Designing a minibinder against phosphatidylglycerophosphatase A

The target is phosphatidylglycerophosphatase A, from the Telluria group. Its site is a largely helical surface rich in aromatic side chains, leucines and methionines, with a few polar groups at the margins.

Target sequence: MEFKLQLHRSLAVLSQRGLPRHRYEPPLFRLLWKIGIQVPPPHYMGFAKVAVCFGAWFSVFWGSLMWLLMWSRLGRGLADDALAATVAGACFGLLMAWFYERDRRKFSLPAWESFGRG

The starting binder has 93 residues: MFEPPLKALKALLKAVEEAEEEAEEEDDESEYGKKVLKQIKKQLKTQIRQTEALEELAERSGGPGSRERLQRIFEVLQAINWIIIMMIIFLAP

The binder's third helix lies along the site, with smaller contributions from the first two helices and the tail. Every structure and binding verdict here is a computed prediction, never a measurement. Each candidate is made from and compared with the parent sequence, meaning the best design so far. Swaps are always in the binder.

Problem: Rate Gln71Ser+Ala79Glu as positive, negative or null for affinity.

Solution: Negative, the prediction says. In the parent's third helix, Gln71 rests against target Met70 and Leu74, and Ala79 against target Trp62. The candidate cannot be placed reliably, so its contacts are unknown. Shortening one side chain and putting a charge beside an aromatic ring are both plausible costs.

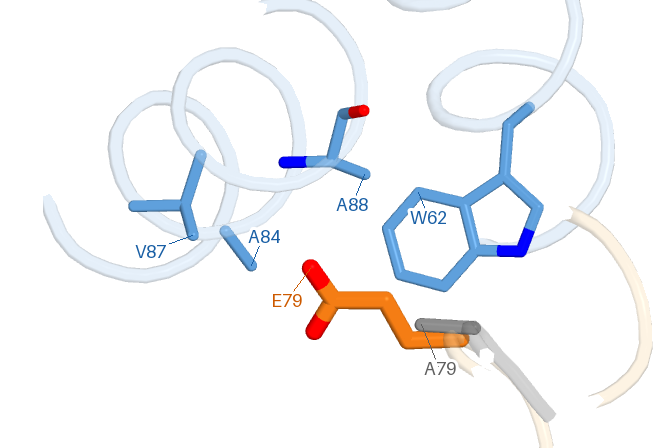
Ala79Glu near target Trp62, Ala84, Val87 and Ala88, with the old side chain gray, the new one orange and the target's residues blue. Dashes in these pictures mark polar contacts in a single prediction; the text goes by what most predictions agree on, which may be fewer bonds.

Problem: What happens to binding in the Gln71Ile+Phe74His variant?

Solution: It is expected to stay put. On the third helix, Ile71 retains glutamine's contacts with target Met70 and Leu74. The smaller, more polar His74 keeps target Met70 but lets go of Met66, while binder Phe90 picks up target Leu28. These small changes may offset one another.

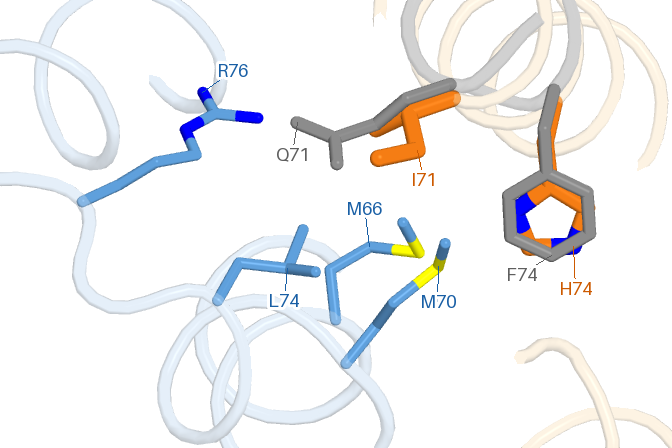
Gln71Ile+Phe74His with target Met66, Met70, Leu74 and Arg76.

Problem: Does binding survive Gln78Ser+Phe90His intact?

Solution: Yes, and it is predicted to improve. Midway along the third helix, Gln78 leans on target Met66, whereas Ser78 sits against target Trp62 and hydrogen-bonds to it. Near the helix's end, His90 keeps target Trp57 and Met96 but gives up phenylalanine's contacts with Pro26, Pro27, Phe54 and Phe92. The new hydrogen bond is an attractive explanation, though neither swap is tested alone. Both enter the parent sequence.

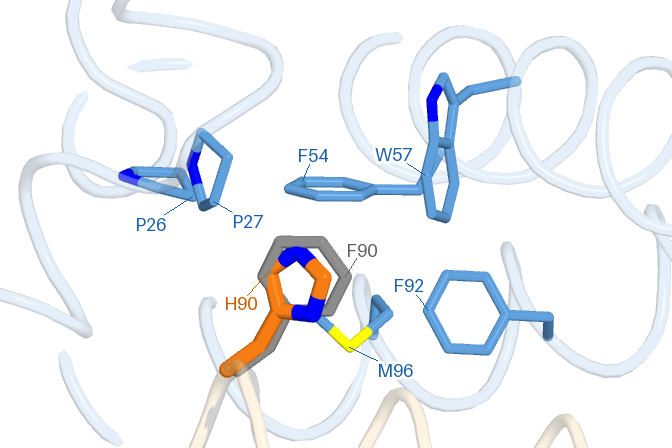
Phe90His among target Pro26, Pro27, Phe54, Trp57, Phe92 and Met96.

Problem: Is Trp82Phe+His90Phe positive, negative or null for affinity?

Solution: Most likely negative, by the prediction. Phe90 recovers its broad packing, and in the middle of the third helix Phe82 reaches the same target residues as tryptophan: Phe58, Phe61, Trp62 and Leu65. However, binder Ser78 stops packing against target Trp62, and binder Met86 loses target Phe61. Perhaps the smaller ring supports its neighbours less well.

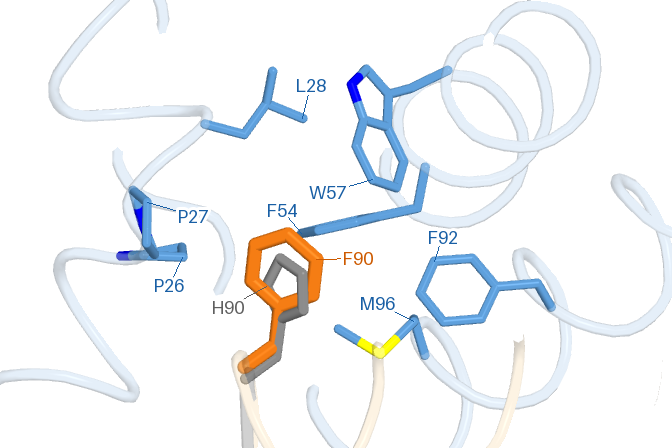
His90Phe with target Pro26, Pro27, Phe54, Trp57, Phe92 and Met96.

Problem: What becomes of binding with Ser78Gln+Trp82Phe?

Solution: It is predicted to go down. Gln78 forfeits the hydrogen bond and only grazes target Trp62 and Met66, while Phe82 loses target Leu65. Binder Met86 and Met87 also shed aromatic partners. Both candidates carrying Phe82 fare worse, which suggests this hydrophobic patch prefers the larger ring, although a second swap clouds each comparison.

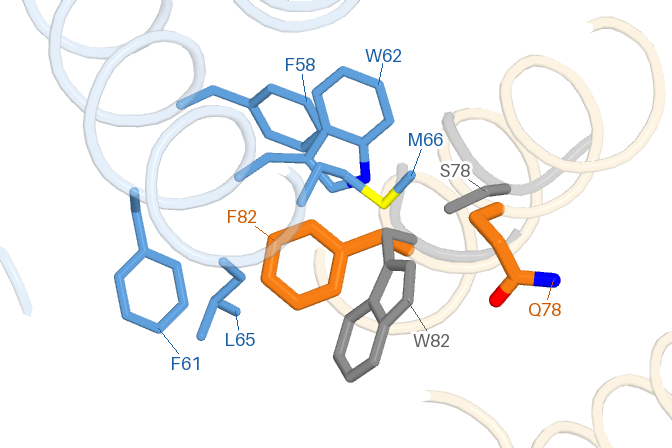
Ser78Gln+Trp82Phe beside target Phe58, Phe61, Trp62, Leu65 and Met66.

Problem: Does binding come through Ser78Lys+Met86Arg intact?

Solution: No, predicted binding weakens greatly, and no dependable pose emerges. In the parent, Ser78 bonds to target Trp62, and Met86, two turns along the helix, nestles among target Trp57, Phe58, Phe61 and Phe92. Burying long, charged side chains here probably costs too much, since they must shed water to fit.

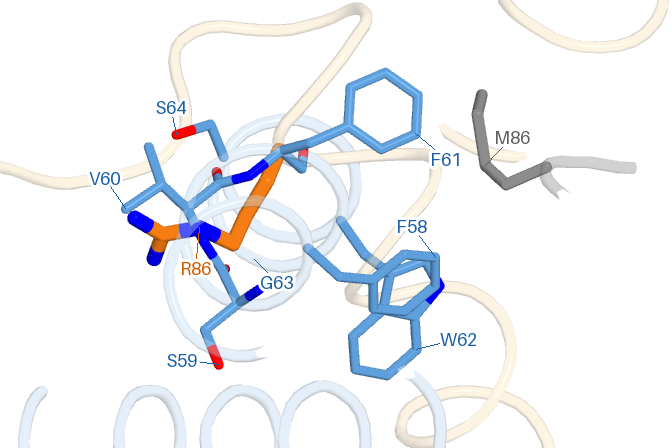
Met86Arg, laid onto the parent's pose, near target Phe58, Phe61 and Trp62.

Problem: Rate Tyr32Arg as positive, negative or null for affinity.

Solution: Positive, according to the prediction. Tyr32, on the second helix, simply lies against target His22. Arginine preserves that packing and adds a hydrogen bond, a combination its flat, donor-rich tip seems well suited to. This lone swap earns the credit and joins the parent sequence.

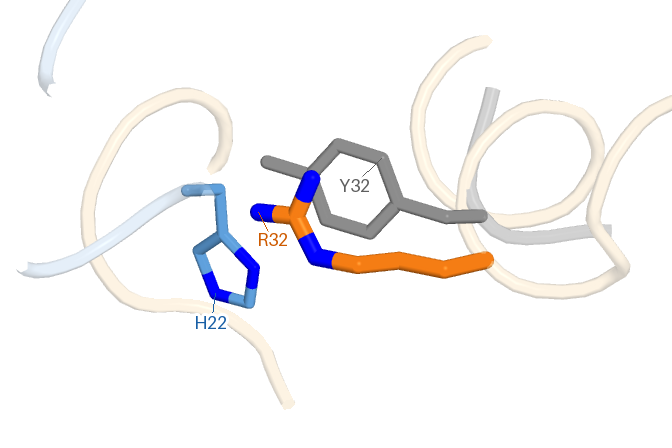
Tyr32Arg beside target His22.

Problem: What happens to binding in the Ala53Val+Ser78Gln variant?

Solution: It is expected to fall. Position 53, on the second helix, has no lasting target contact with either side chain. Gln78 returns to target Met66 and abandons the packing and hydrogen bond with Trp62. That loss is the likelier cause, though valine could also disturb the binder's own helix.

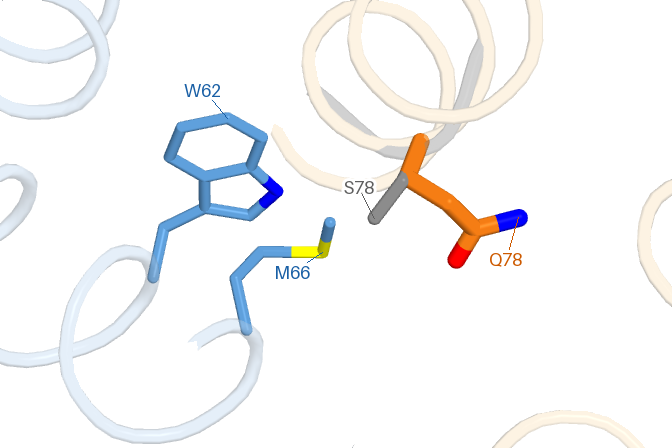
Ser78Gln with target Trp62 and Met66.

Problem: Does binding survive Glu75Arg+Leu91Ile intact?

Solution: No, it weakens sharply in the prediction. Glu75, on the third helix, packs against target Met66, Met70 and Trp71, hydrogen-bonds to Trp71 and forms a salt bridge with Arg76. Arg75 trades all this for contact with target Ala84. At the helix's end, Ile91 keeps leucine's backbone bond to target Arg23 and its packing on Met96 and Phe99. The charge reversal is therefore the main suspect.

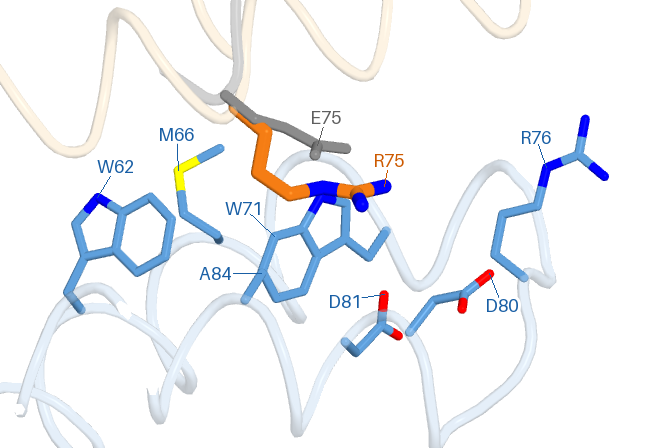
Glu75Arg with target Met66, Trp71, Arg76, Asp80, Asp81 and Ala84.

Problem: Would you call Arg32Lys+Gln71Arg positive, negative or null for affinity?

Solution: The prediction comes out negative. Lys32 keeps the charge but no longer holds target His22. Arg71 touches target Leu74 just as glutamine does, and binder His90 exchanges target Pro26 for Trp57. Positive charge alone seems insufficient at position 32, though Arg71 may share the blame.

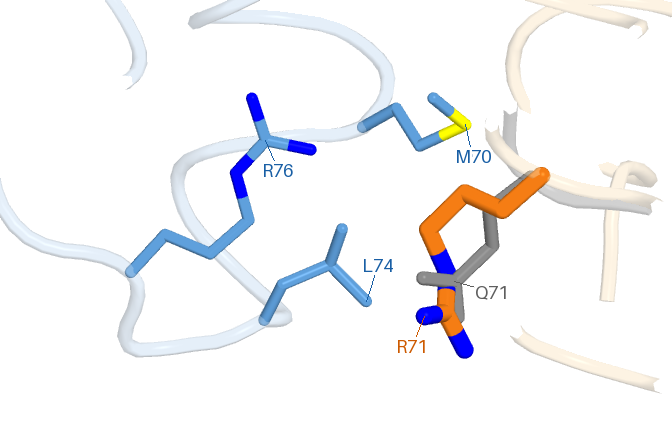
Gln71Arg near target Met70, Leu74 and Arg76.

Problem: What happens to binding with Arg32Ser?

Solution: It likely goes down, the modelling suggests. Serine can form hydrogen bonds but appears too short to reach target His22, so both the bond and the packing disappear. A new contact between binder Leu91 and target Arg23 does not make up the difference.

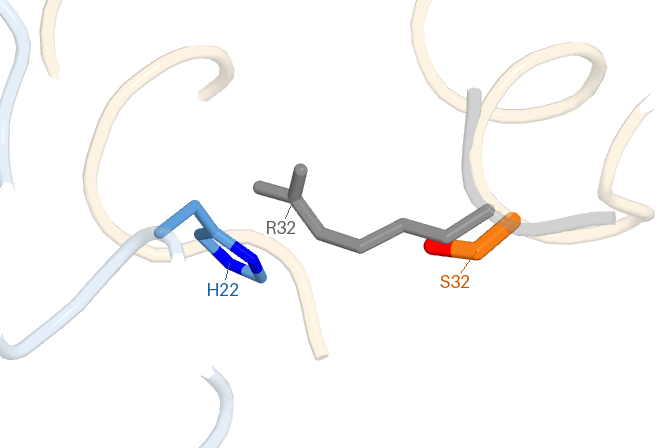
Arg32Ser and target His22.

Problem: Does binding survive Met86Tyr+Ala92Ser intact?

Solution: Yes, it is predicted to remain about the same. Tyr86 keeps target Trp57 and Phe92, gaining Met96 while losing Phe58 and Phe61. In the tail, Ser92 retains alanine's backbone bond to target His22 and adds another through its side chain. Gains and losses here and nearby seem to balance, and neither swap is kept.

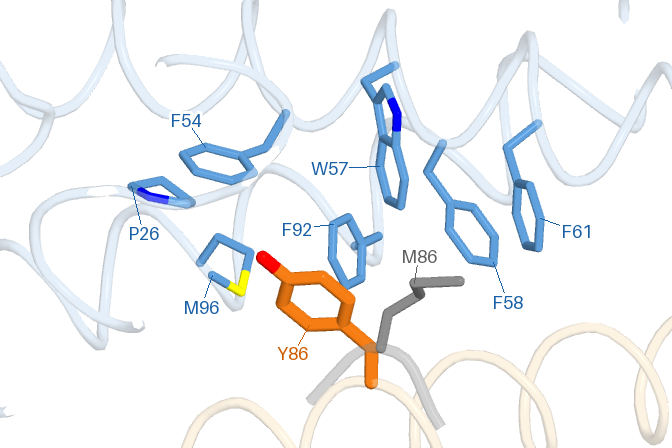
Met86Tyr among target Trp57, Phe58, Phe61, Phe92 and Met96.

Problem: Rate Gln71Val+Phe74His as positive, negative or null for affinity.

Solution: Positive is the predicted answer. Val71 still touches target Leu74, and His74 retains both target Met66 and Met70. Target Met70 gains binder Pro5, from the first helix, and loses binder Glu75. These contacts do not clearly explain the improvement. His74 brought no gain alongside Ile71 in an earlier parent, so the compact valine or the changed background may matter. Both swaps are carried forward.

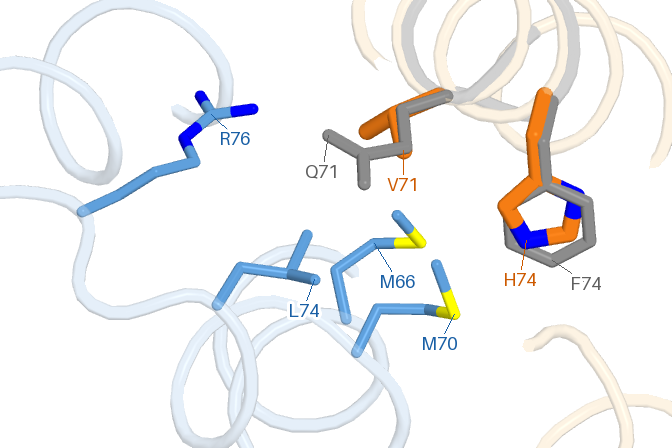
Gln71Val+Phe74His with target Met66, Met70, Leu74 and Arg76.

Problem: What happens to binding in the Arg32Lys+Ala92Pro variant?

Solution: It is expected to drop steeply. Lys32 only brushes target His22, and Pro92 touches that residue without alanine's backbone hydrogen bond. Binder Leu91 also loses its backbone bond to target Arg23. Proline lacks an amide hydrogen and restricts the backbone, so it may distort the tail just as lysine loosens the other hold on His22.

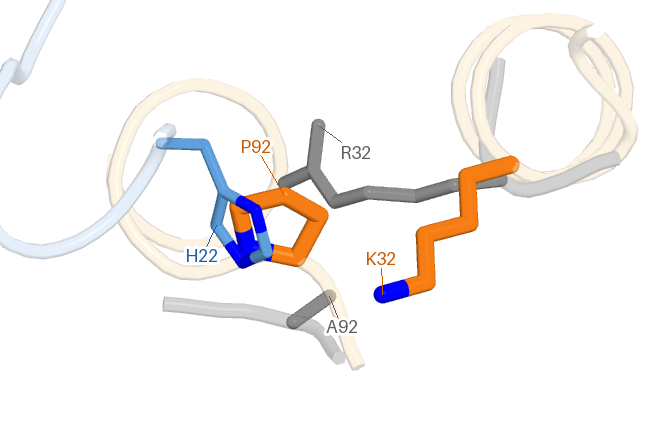
Arg32Lys+Ala92Pro around target His22.

Problem: Does binding withstand Glu75Asp+Ala92Gly?

Solution: No, it is predicted to weaken. Asp75 preserves the interactions with target Trp71 and Arg76 but loses Met66, and Gly92 keeps the backbone bond to target His22. Binder Pro5 and Trp82 lose target Met70 and Leu65, respectively. The shorter acid may shift the helix, or glycine may leave the tail too flexible.

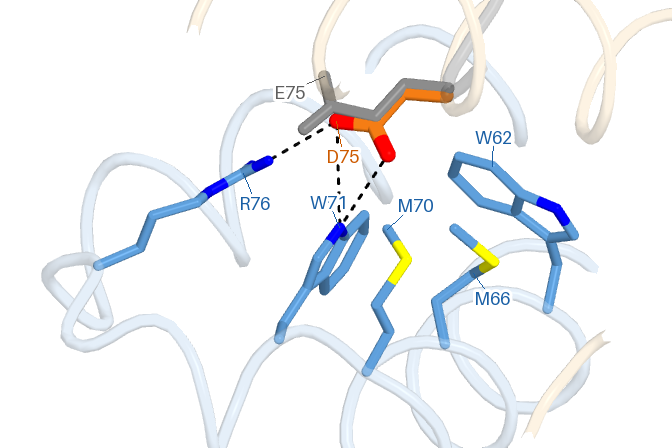
Glu75Asp near target Met66, Trp71 and Arg76.

Problem: Is Pro4Met positive, negative or null for affinity?

Solution: Null, most likely, as modelled. At the start of the first helix, methionine lies against target Arg73 just as proline does, while binder Met1 loses its backbone bond to that arginine. This edge of the interface seems tolerant, and the parent sequence stands.

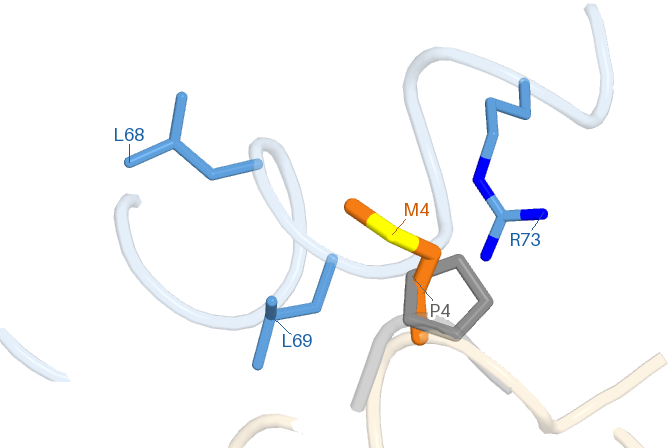
Pro4Met near target Leu68, Leu69 and Arg73.

Problem: What happens to binding in the Glu68Ala variant?

Solution: It is expected to stay put. Position 68, early in the third helix, makes no sustained target contact as either residue, so removing the charge probably changes little. The swap is not retained.

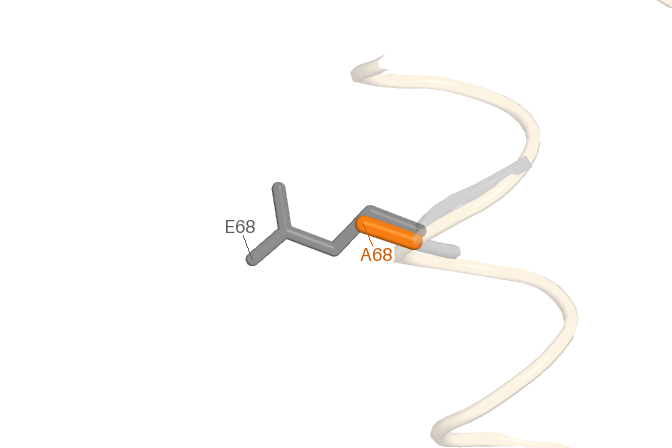
Glu68Ala, with no target residue close enough to be drawn.

The best design overall carries Tyr32Arg+Gln71Val+Phe74His+Gln78Ser+Phe90His. It has a confidently modelled interface and is predicted to bind far better than the start.

Final sequence: MFEPPLKALKALLKAVEEAEEEAEEEDDESERGKKVLKQIKKQLKTQIRQTEALEELAERSGGPGSRERLVRIHEVLSAINWIIIMMIIHLAP

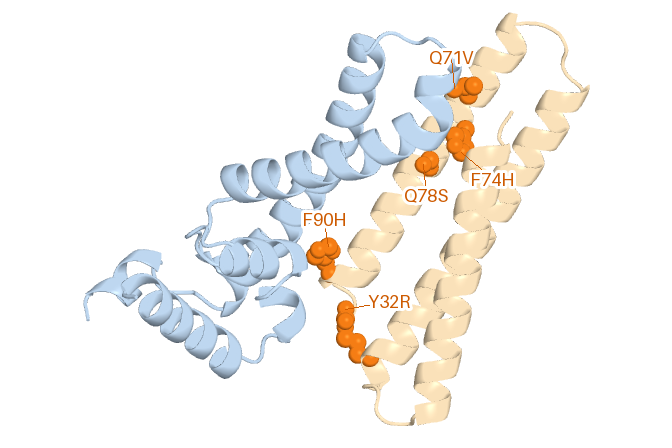
The final complex, with the target pale blue, the binder pale orange and side chains that differ from the start as orange spheres.

What does this target want from a binder? The predictions favor a third helix with a hydrophobic face: small Ala79, bulky Trp82, and Ile83, Met86, Met87 and Leu91 spread over the target's aromatic surface. Tyrosine also appears tolerable at 86. Val71 with His74, and Ser78 with His90, are favored as pairs, with the small serine hydrogen-bonding to target Trp62.

Around that face, the predictions favor specific polar anchors: Glu75 for target Trp71 and Arg76, Arg32 for target His22, and a tail, with alanine or serine at 92, whose backbone bonds to target His22 and Arg23. Binder positions 4 and 68 look permissive.

They disfavor serine at 32. On the evidence of paired swaps, they also argue against lysine there, charges at 78, 79 or 86, glutamine at 78, a smaller ring at 82, shortening or reversing the acid at 75, and proline or glycine at 92.